Q: The target is an SprT-like domain-containing protein from Oceanospirillales, possibly a single domain of it, and the binder is a nanobody.

Target sequence: MEQDINRRIHQLIRKASHYYDIPFPPPVILMDLLGSDAGQALPGKNRLRFNPALYRQNPTHFVHHIVAHEVAHLIAAKVYGHRIKPHGKEWQAVMALFQVPPERCHSYDIRHAGRHHFIYGCDCPEREIPLTAIRHNRIQHGVKYHCRHCGSVLTFRFDARNPR

Starting nanobody: QVQLVESGGGLVQPGRSLRLSCAASGYDVRLYVMAWYRQAPGKQRELVASIFPLGRTKYADSVKGRFTISRDNGKNTVYLQMNSLKPEDTAVYYCNVLDLDYWGQGTQVTVSS

Backbone model:
């Protein structure tokens, strides 16, 4: 169950470690949340908690958005200190690094925060490339776009608004 | 909209110093890895120096010991102090957030007799 969550966490931690040039210890991961909360970060204990029932309803959206949201709390606390606002400018800067739109809602329910919600990938490790509906539609009709770093053709992964 | 405006370039003799400035608006320079890049004619743009949110700095080997990156959080400004300048340092210098693809006009540094 948590294998894709764990993989995503390590990918995001590696991306952050490379960008900030500091190590981030792997967190303790618990699948023990109940009720309506999708995730919780405990930066002081380097711990993440996730809701398995909500994960099972929307695994792709959960892994892309909820996991990034919670990992960003751990990263922001280590980089900027523990006295930051949870969803303030510091957390938002980490979410921008992760290329995941910050949400105002405290659930995993993603509304269109921007026009770039079709998520593509390439051969670069851990790279996600958000494209507009216009570009996504062009690709569906045979247009090819290439990654500026590795040169590989971009391939569709998921729609960030409607996972799966 | 975010803007990064480079200034302080010029023509100087080898061995002299210049200080480049990067005034930011829309970005809070405390929150990002800020960097100086340079591009000489006919060459690829290269990373010269970076400064991290907690103040750690990194330098290209070609400038280490001669160049110093710093920032003034109160003025939202990043600096590059360039000492012991060489003709090989001649380039357009750009300030940017690390790995961002947008580039402004930069500031020209020319080191010549």
């Amino acid at each position: 169950m948590e294998q894709d969550i764990n993989r995503r966490i390590h990918q995001l931690i590696r991306k952050a470690s490379h960008y900030y040039d500091i190590p981030f210890p792997p967190p303790v991961i618990l699948m023990d949340l109940l009720g309506s909360d999708a995730g919780q970060a405990l930066p002081g204990k380097n711990r993440l908690r996730f809701n398995p029932a909500l994960y099972r309803q929307n695994p792709t959206h959960f892994v892309h958005h909820i996991v990034a949201h919670e990992v960003a709390h751990l990263i922001a606390a280590k980089v900027y200190g523990h006295r930051i606002k949870p969803h303030g400018k510091e957390w938002q800067a980490v979410m921008a690094l992760f290329q995941v739109p910050p949400e105002r809602c405290h659930s995993y329910d993603i509304r269109h925060a921007g026009r770039h919600h079709f998520i593509y990938g390439c051969d670069c490790p851990e790279r996600e490339i958000p494209l507009t509906a216009i570009r996504h539609n062009r690709i569906q009709h045979g247009v090819k776009y290439h990654c500026r770093h590795c040169g590989s053709v971009l391939t569709f992964r998921f729609d960030a608004r409607n996972p799966r | 909209q975010v803007q990064l405006v480079e200034s302080g370039g010029g023509l100087v003799q080898p061995g002299r110093s210049l200080r480049l400035s990067c005034a930011a608006s829309g970005y809070d320079v405390r929150l990002y890895v800020m960097a100086w890049y340079r591009q000489a004619p006919g060459k690829q743009r290269e990373l010269v120096a970076s400064i991290f949110p907690l103040g750690r700095t990194k330098y290209a080997d070609s400038v280490k010991g001669r160049f110093t990156i710093s920032r003034d959080n109160g003025k939202n400004t990043v600096y590059l102090q360039m000492n012991s300048l060489k003709p090989e340092d001649t380039a357009v210098y750009y300030c940017n957030v690390l790995d961002l693809d947008y580039w402004g006009q930069g500031t020209q540094v020319t080191v010549s007799s």

How does this design sit on the target?

A: All structures and outcomes here are computed predictions, untested by experiment. Numbering is sequential along each chain, not by an antibody scheme.

In the binder's CDR1, Leu31 lies against target Tyr80, Lys89 and Glu90, Tyr32 meets target Ala93, and Val33 shares target Tyr19 with Leu98 of CDR3. In CDR2, Phe52, Pro53 and Leu54 together cover target Tyr20, Asp21, Val79 and Tyr80. Binder Arg56 and Lys58 form salt bridges to that Asp21, a loop residue on a mostly helical surface.

Q: What does p.Val33Trp/p.Pro53Tyr do to the binder?

A: Val33 rests on target Tyr19, and Pro53 on target Tyr20, Val79 and Tyr80. The variant scores far below the starting design and has no reliable pose. Two large rings may overcrowd the interface, though neither can be blamed individually.

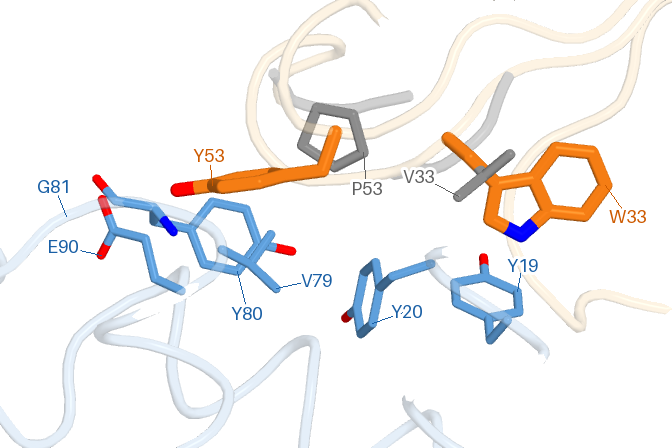
Mutations p.Val33Trp/p.Pro53Tyr are laid onto the earlier pose, with old side chains gray, new ones orange and target residues, including Tyr19, Tyr20 and Tyr80, blue. These views use one predicted model apiece and draw its polar contacts as dashes; the description keeps to bonds found in a majority of the models.

Q: And p.Leu31Glu/p.Val33Ile?

A: Leu31 touches target Tyr80, Lys89 and Glu90, and Val33 touches target Tyr19. Predicted affinity falls steeply, and the binder's placement becomes uncertain. A negative charge near target Glu90 could be unfavorable, but the isoleucine may also contribute.

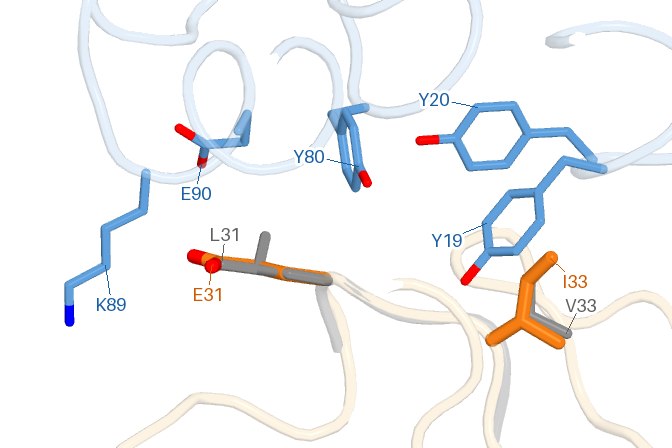
Mutations p.Leu31Glu/p.Val33Ile are overlaid on the earlier pose near target Tyr19, Tyr80, Lys89 and Glu90.

Q: What about p.Val33Thr alone?

A: This swaps a methyl for a hydroxyl on the valine facing target Tyr19. The result is a poorer predicted binder, without a dependable pose. Since the shapes are similar, the position probably prefers a nonpolar side chain.

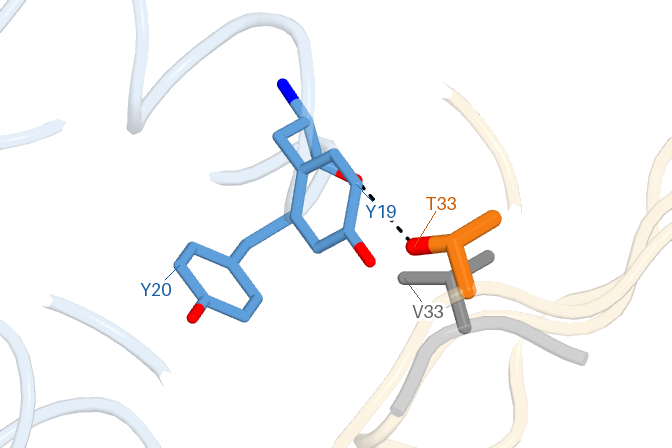
Mutation p.Val33Thr appears beside target Tyr19 and Tyr20.

Q: How does p.Val33Trp/p.Asp101Gln fare?

A: Val33 leans on target Tyr19, while Asp101 in CDR3 has no consistent partner. The variant scores below the starting design, which remains the working design. No trustworthy pose emerges to explain why, although both Trp33 variants are consistent with limited room there.

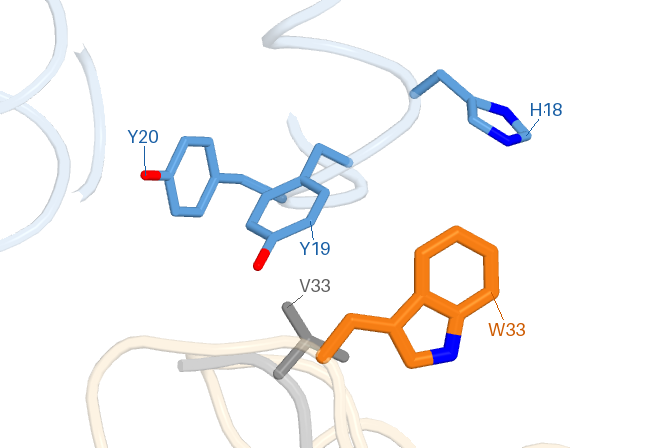
Mutation p.Val33Trp is shown with target His18, Tyr19 and Tyr20.

Q: What happens with p.Tyr32Phe/p.Asp99Ala?

A: Tyr32 touches target Ala93, and Asp99 in CDR3 makes no lasting contact. Predicted affinity rises, and this becomes the working design. Phe32 meets target Ala93 and Ala96, Ala99 settles against target Tyr19 and Leu97, and binder Leu31 also reaches Ala93. Shedding a hydroxyl and a charge plausibly suits this nonpolar patch, though the credit cannot be divided.

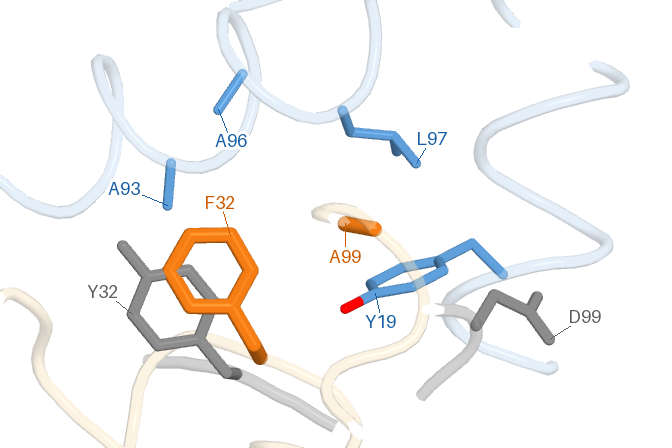
Mutations p.Tyr32Phe/p.Asp99Ala are drawn with target Tyr19, Ala93, Ala96 and Leu97.

Q: From there, what does p.Arg30Lys/p.Val33Thr do?

A: In the working design, Arg30 of CDR1 forms a salt bridge with target Glu90, and Val33 holds target Tyr19 through packing and a backbone hydrogen bond. The pair is predicted to be damaging. Thr33 adds a hydrogen bond to the Tyr19 backbone, but binder Lys30 and Leu31 both lose Glu90. That loss may matter, as may the threonine, which was already unfavorable alone.

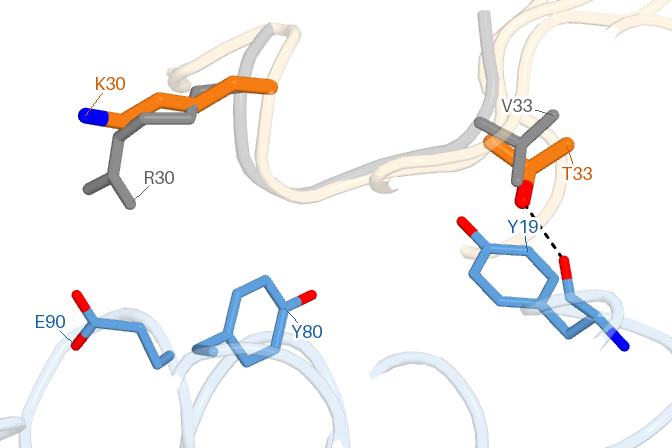
Mutations p.Arg30Lys/p.Val33Thr appear with target Tyr19, Tyr80 and Glu90.

Q: And p.Leu31Gly?

A: Leu31 now nestles among target Tyr80, Lys89, Glu90 and Ala93, its backbone hydrogen-bonded to Tyr80. Glycine gives a much poorer predicted binder that cannot be placed reliably. Removing the side chain probably leaves a gap and loosens CDR1.

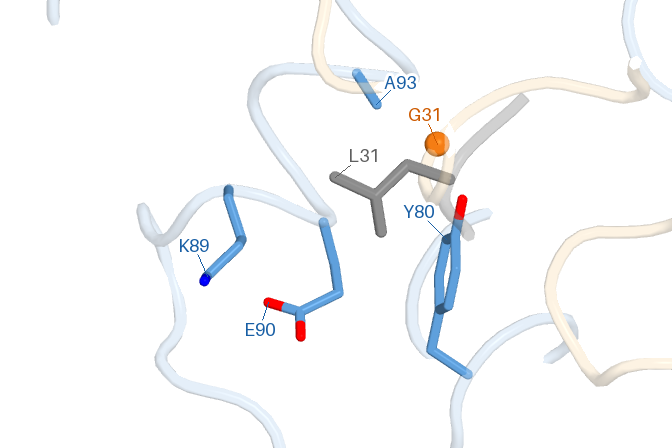
Mutation p.Leu31Gly is shown among target Tyr80, Lys89, Glu90 and Ala93.

Q: What about p.Arg56Tyr in CDR2?

A: Arg56 pairs with the charge of target Asp21 and hydrogen-bonds to its backbone. Predicted affinity falls. Tyrosine hydrogen-bonds to Asp21 and the target's Tyr20 backbone, but the salt bridge disappears, as does the one between binder Arg30 and target Glu90. Neutral hydrogen bonds apparently do not replace the charge pairing.

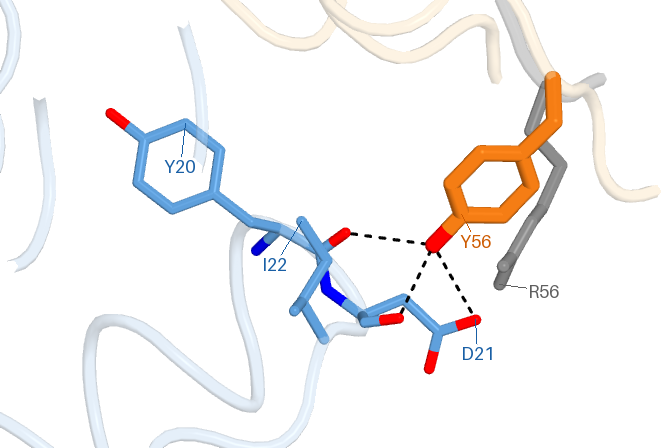
Mutation p.Arg56Tyr is drawn beside target Tyr20, Asp21 and Ile22.

Q: How does p.Pro53Val compare?

A: In the working design, Pro53 touches only target Tyr20. Valine is predicted to be advantageous and is carried forward. It spans target Tyr20, Val79 and Tyr80, while binder Phe52 gains target Tyr19. A compact branched side chain seems to fill this spot well enough to offset CDR1 losses: Arg30, Leu31 and Phe32 let go of target Glu90, Ala93 and Ala96, respectively.

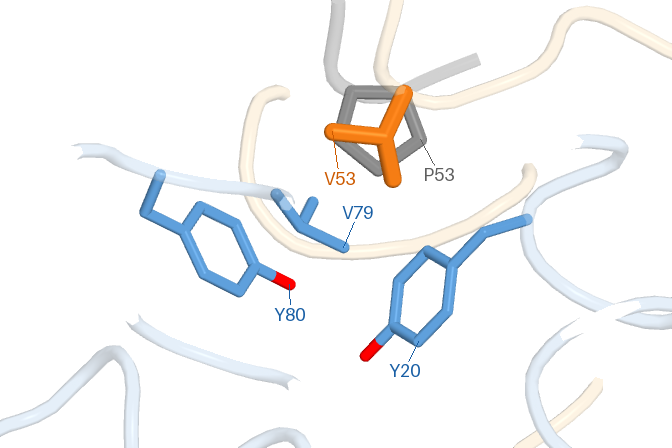
Mutation p.Pro53Val appears with target Tyr20, Val79 and Tyr80.

Q: And p.Lys58Arg?

A: Lys58 makes a salt bridge to target Asp21. The mutation is predicted to be tolerated, with essentially no change, so the working design keeps lysine. Arginine preserves the bridge, and binder Leu31 regains target Ala93. Either positive residue seems to serve.

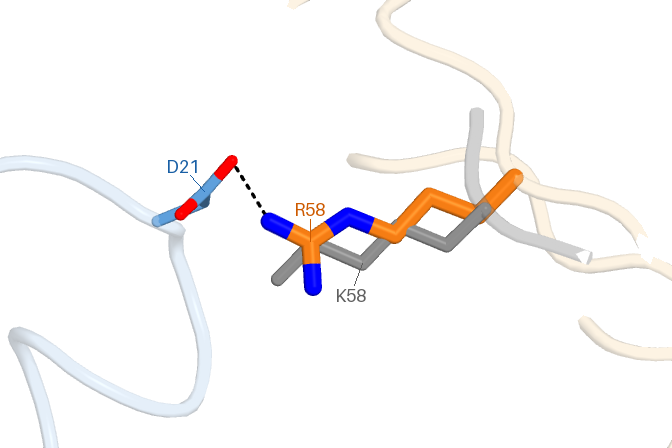
Mutation p.Lys58Arg is shown beside target Asp21.

Q: What does p.Asp28Glu do in CDR1?

A: Asp28 forms a salt bridge with target Lys89. The variant scores above the working design and replaces it. Glu28 keeps the bridge and also lies along the lysine, while binder Arg30 recovers its bridge to target Glu90. The extra methylene probably gives the charge a more comfortable reach.

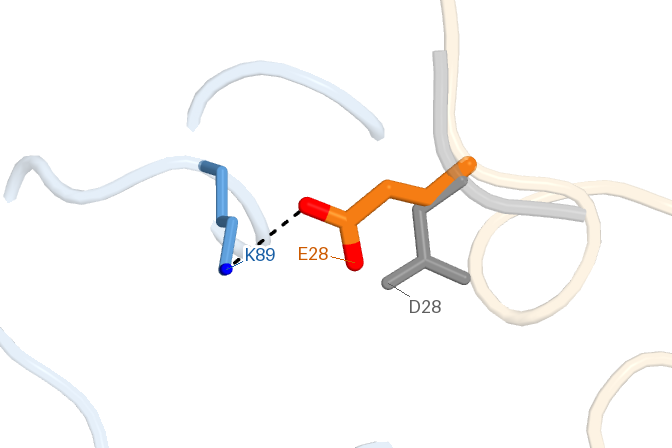
Mutation p.Asp28Glu is drawn with target Lys89.

Q: What about p.Ala99Trp?

A: Ala99 sits against target Tyr19 and Leu97. Predicted affinity falls sharply. Tryptophan touches target His18 and Tyr19 but loses Leu97, and binder Phe52 comes away from Tyr19. The ring is probably too large for the space alanine occupies.

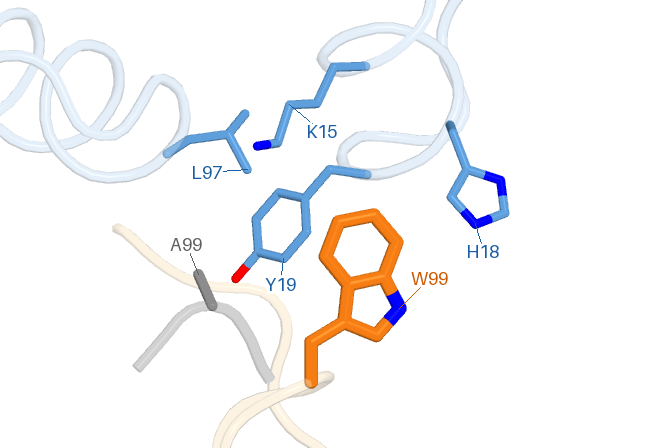
Mutation p.Ala99Trp is shown with the old binder laid onto the new pose, near target Lys15, His18, Tyr19 and Leu97.

Q: What happens on restoring proline with p.Val53Pro?

A: Val53 contacts target Tyr20, Val79 and Tyr80. The reversal scores below the working design, so valine stays. Proline retains the tyrosines but misses Val79, supporting the idea that valine fills this hydrophobic site more fully.

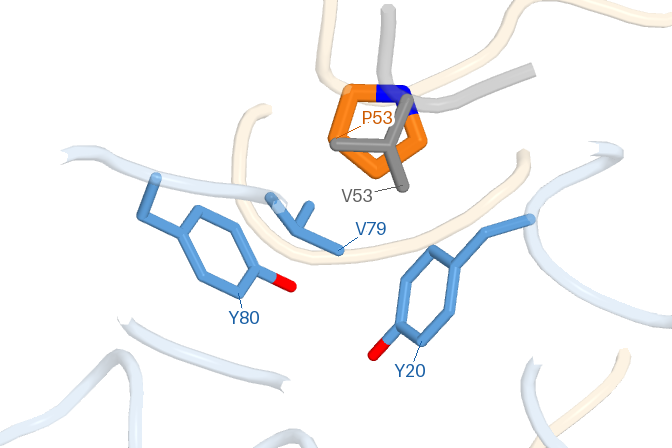
Mutation p.Val53Pro appears beside target Tyr20, Val79 and Tyr80.

Q: How does p.Arg30Tyr/p.Leu31Val fare?

A: Arg30 bridges to target Glu90 but lies near the like charge of target Lys89. Leu31 touches both, as well as target Tyr80. This variant is a far poorer predicted binder. Tyr30 hydrogen-bonds to Glu90, while Val31 keeps Tyr80 and trades Lys89 and Glu90 for target Ala93. Lost packing may be responsible, but this pair alone cannot separate the mutations.

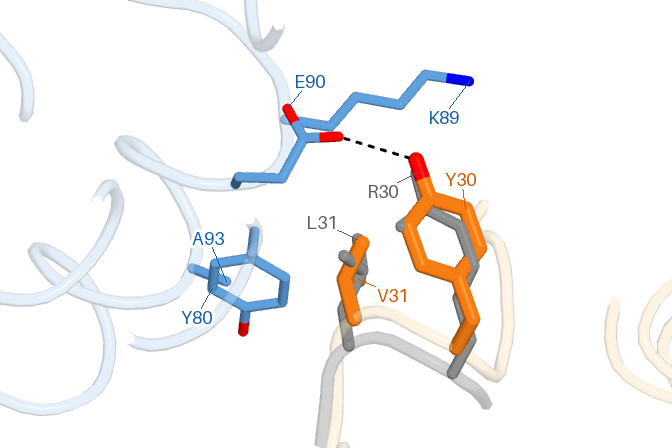
Mutations p.Arg30Tyr/p.Leu31Val are drawn with target Tyr80, Lys89, Glu90 and Ala93.

Q: And p.Leu31Ile?

A: This puts an isomer in place of the leucine touching target Tyr80, Lys89 and Glu90. It is predicted to be severely damaging. Isoleucine keeps the backbone hydrogen bond to Tyr80 and still meets Tyr80 and Lys89, but loses Glu90. Branching next to the backbone, as in valine, may fit poorly, though so small a contact change hardly explains the size of the drop.

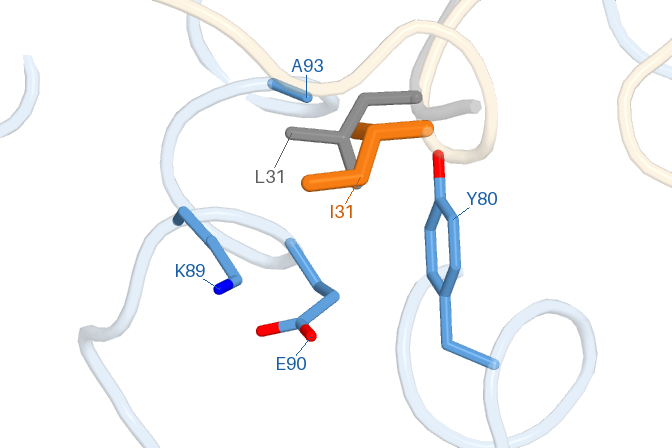
Mutation p.Leu31Ile is shown among target Tyr80, Lys89, Glu90 and Ala93.

Q: What about p.Arg30Tyr by itself?

A: Arg30 again starts paired with target Glu90 and close to target Lys89. Predicted affinity rises, and the mutation joins the working design. Tyr30 rests on target Tyr80 and hydrogen-bonds to Glu90, although binder Phe52 loses target Tyr20. Aromatic packing and relief of charge repulsion probably outweigh the lost salt bridge. This also points to Val31 as the liability in the earlier pair.

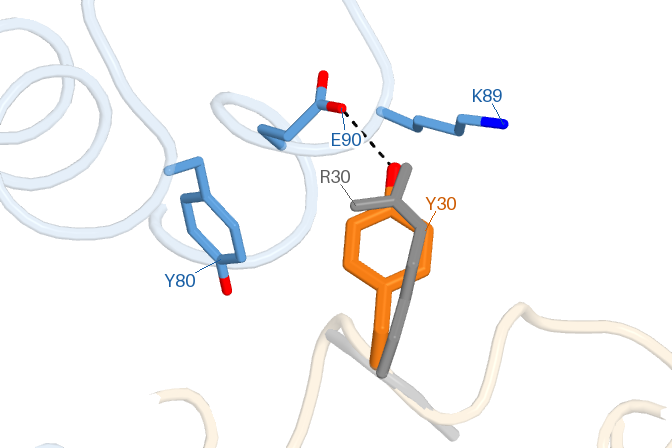
Mutation p.Arg30Tyr appears with target Tyr80, Lys89 and Glu90.

Q: What does p.Met34His do?

A: Met34 in CDR1 has no persistent contact with the target. The variant is a better predicted binder and is kept. His34 makes no such contact either, but binder Phe52 regains target Tyr20. An indirect effect on loop shape is possible, though the contacts do not establish a cause.

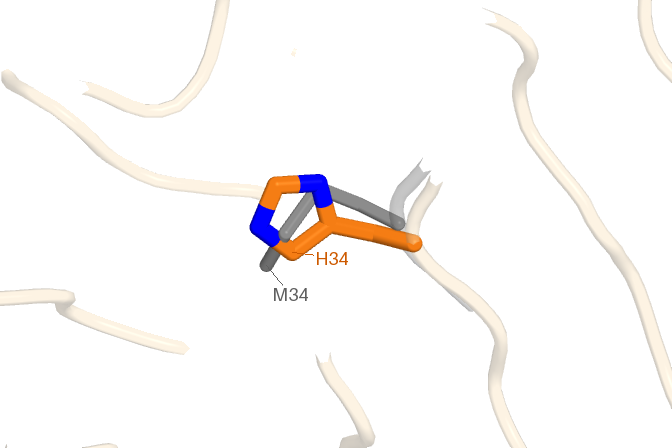
Mutation p.Met34His is shown with no target residue near enough to draw.

Q: Which design is best overall?

A: It is the one combining p.Asp28Glu/p.Arg30Tyr/p.Tyr32Phe/p.Met34His/p.Pro53Val/p.Asp99Ala. It scores far above the starting design, and its interface is predicted with confidence.

Final nanobody: QVQLVESGGGLVQPGRSLRLSCAASGYEVYLFVHAWYRQAPGKQRELVASIFVLGRTKYADSVKGRFTISRDNGKNTVYLQMNSLKPEDTAVYYCNVLALDYWGQGTQVTVSS

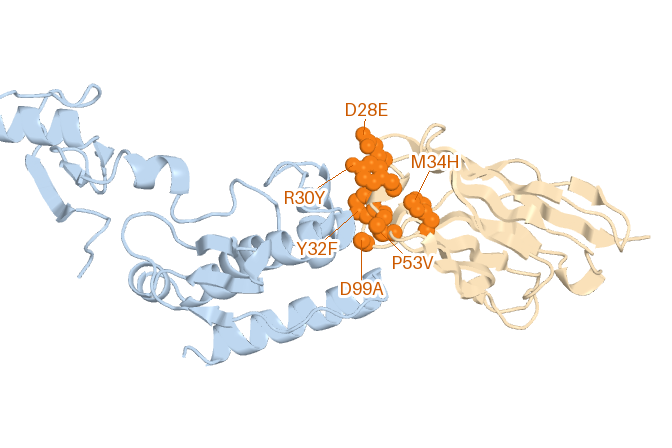
The whole final complex shows the target in pale blue and the binder in pale orange, with side chains that differ from the start as orange spheres.

Q: So what does this target want from a binder?

A: The predictions favor closely fitted nonpolar packing, flanked by complementary charges. Around target Tyr80, Lys89 and Glu90, they favor a binder with leucine at 31, tyrosine at 30 and glutamate at 28. Compact hydrophobic residues suit the neighboring surface: Val33 on target Tyr19, and Val53 among target Tyr20, Val79 and Tyr80. Binder Phe32 and Ala99 are favored as a pair, facing target Ala93 and Leu97. Target Asp21 is best met by positive charge, with arginine at binder position 56 and lysine or arginine at 58. Histidine is preferred at 34, for unclear reasons.

The predictions argue against replacing binder Leu31, even with isoleucine, against tryptophan at 99, threonine at 33 and tyrosine at 56, and, less certainly, against large rings at 33 and 53. On this surface, an added hydrogen bond does not by itself raise predicted affinity.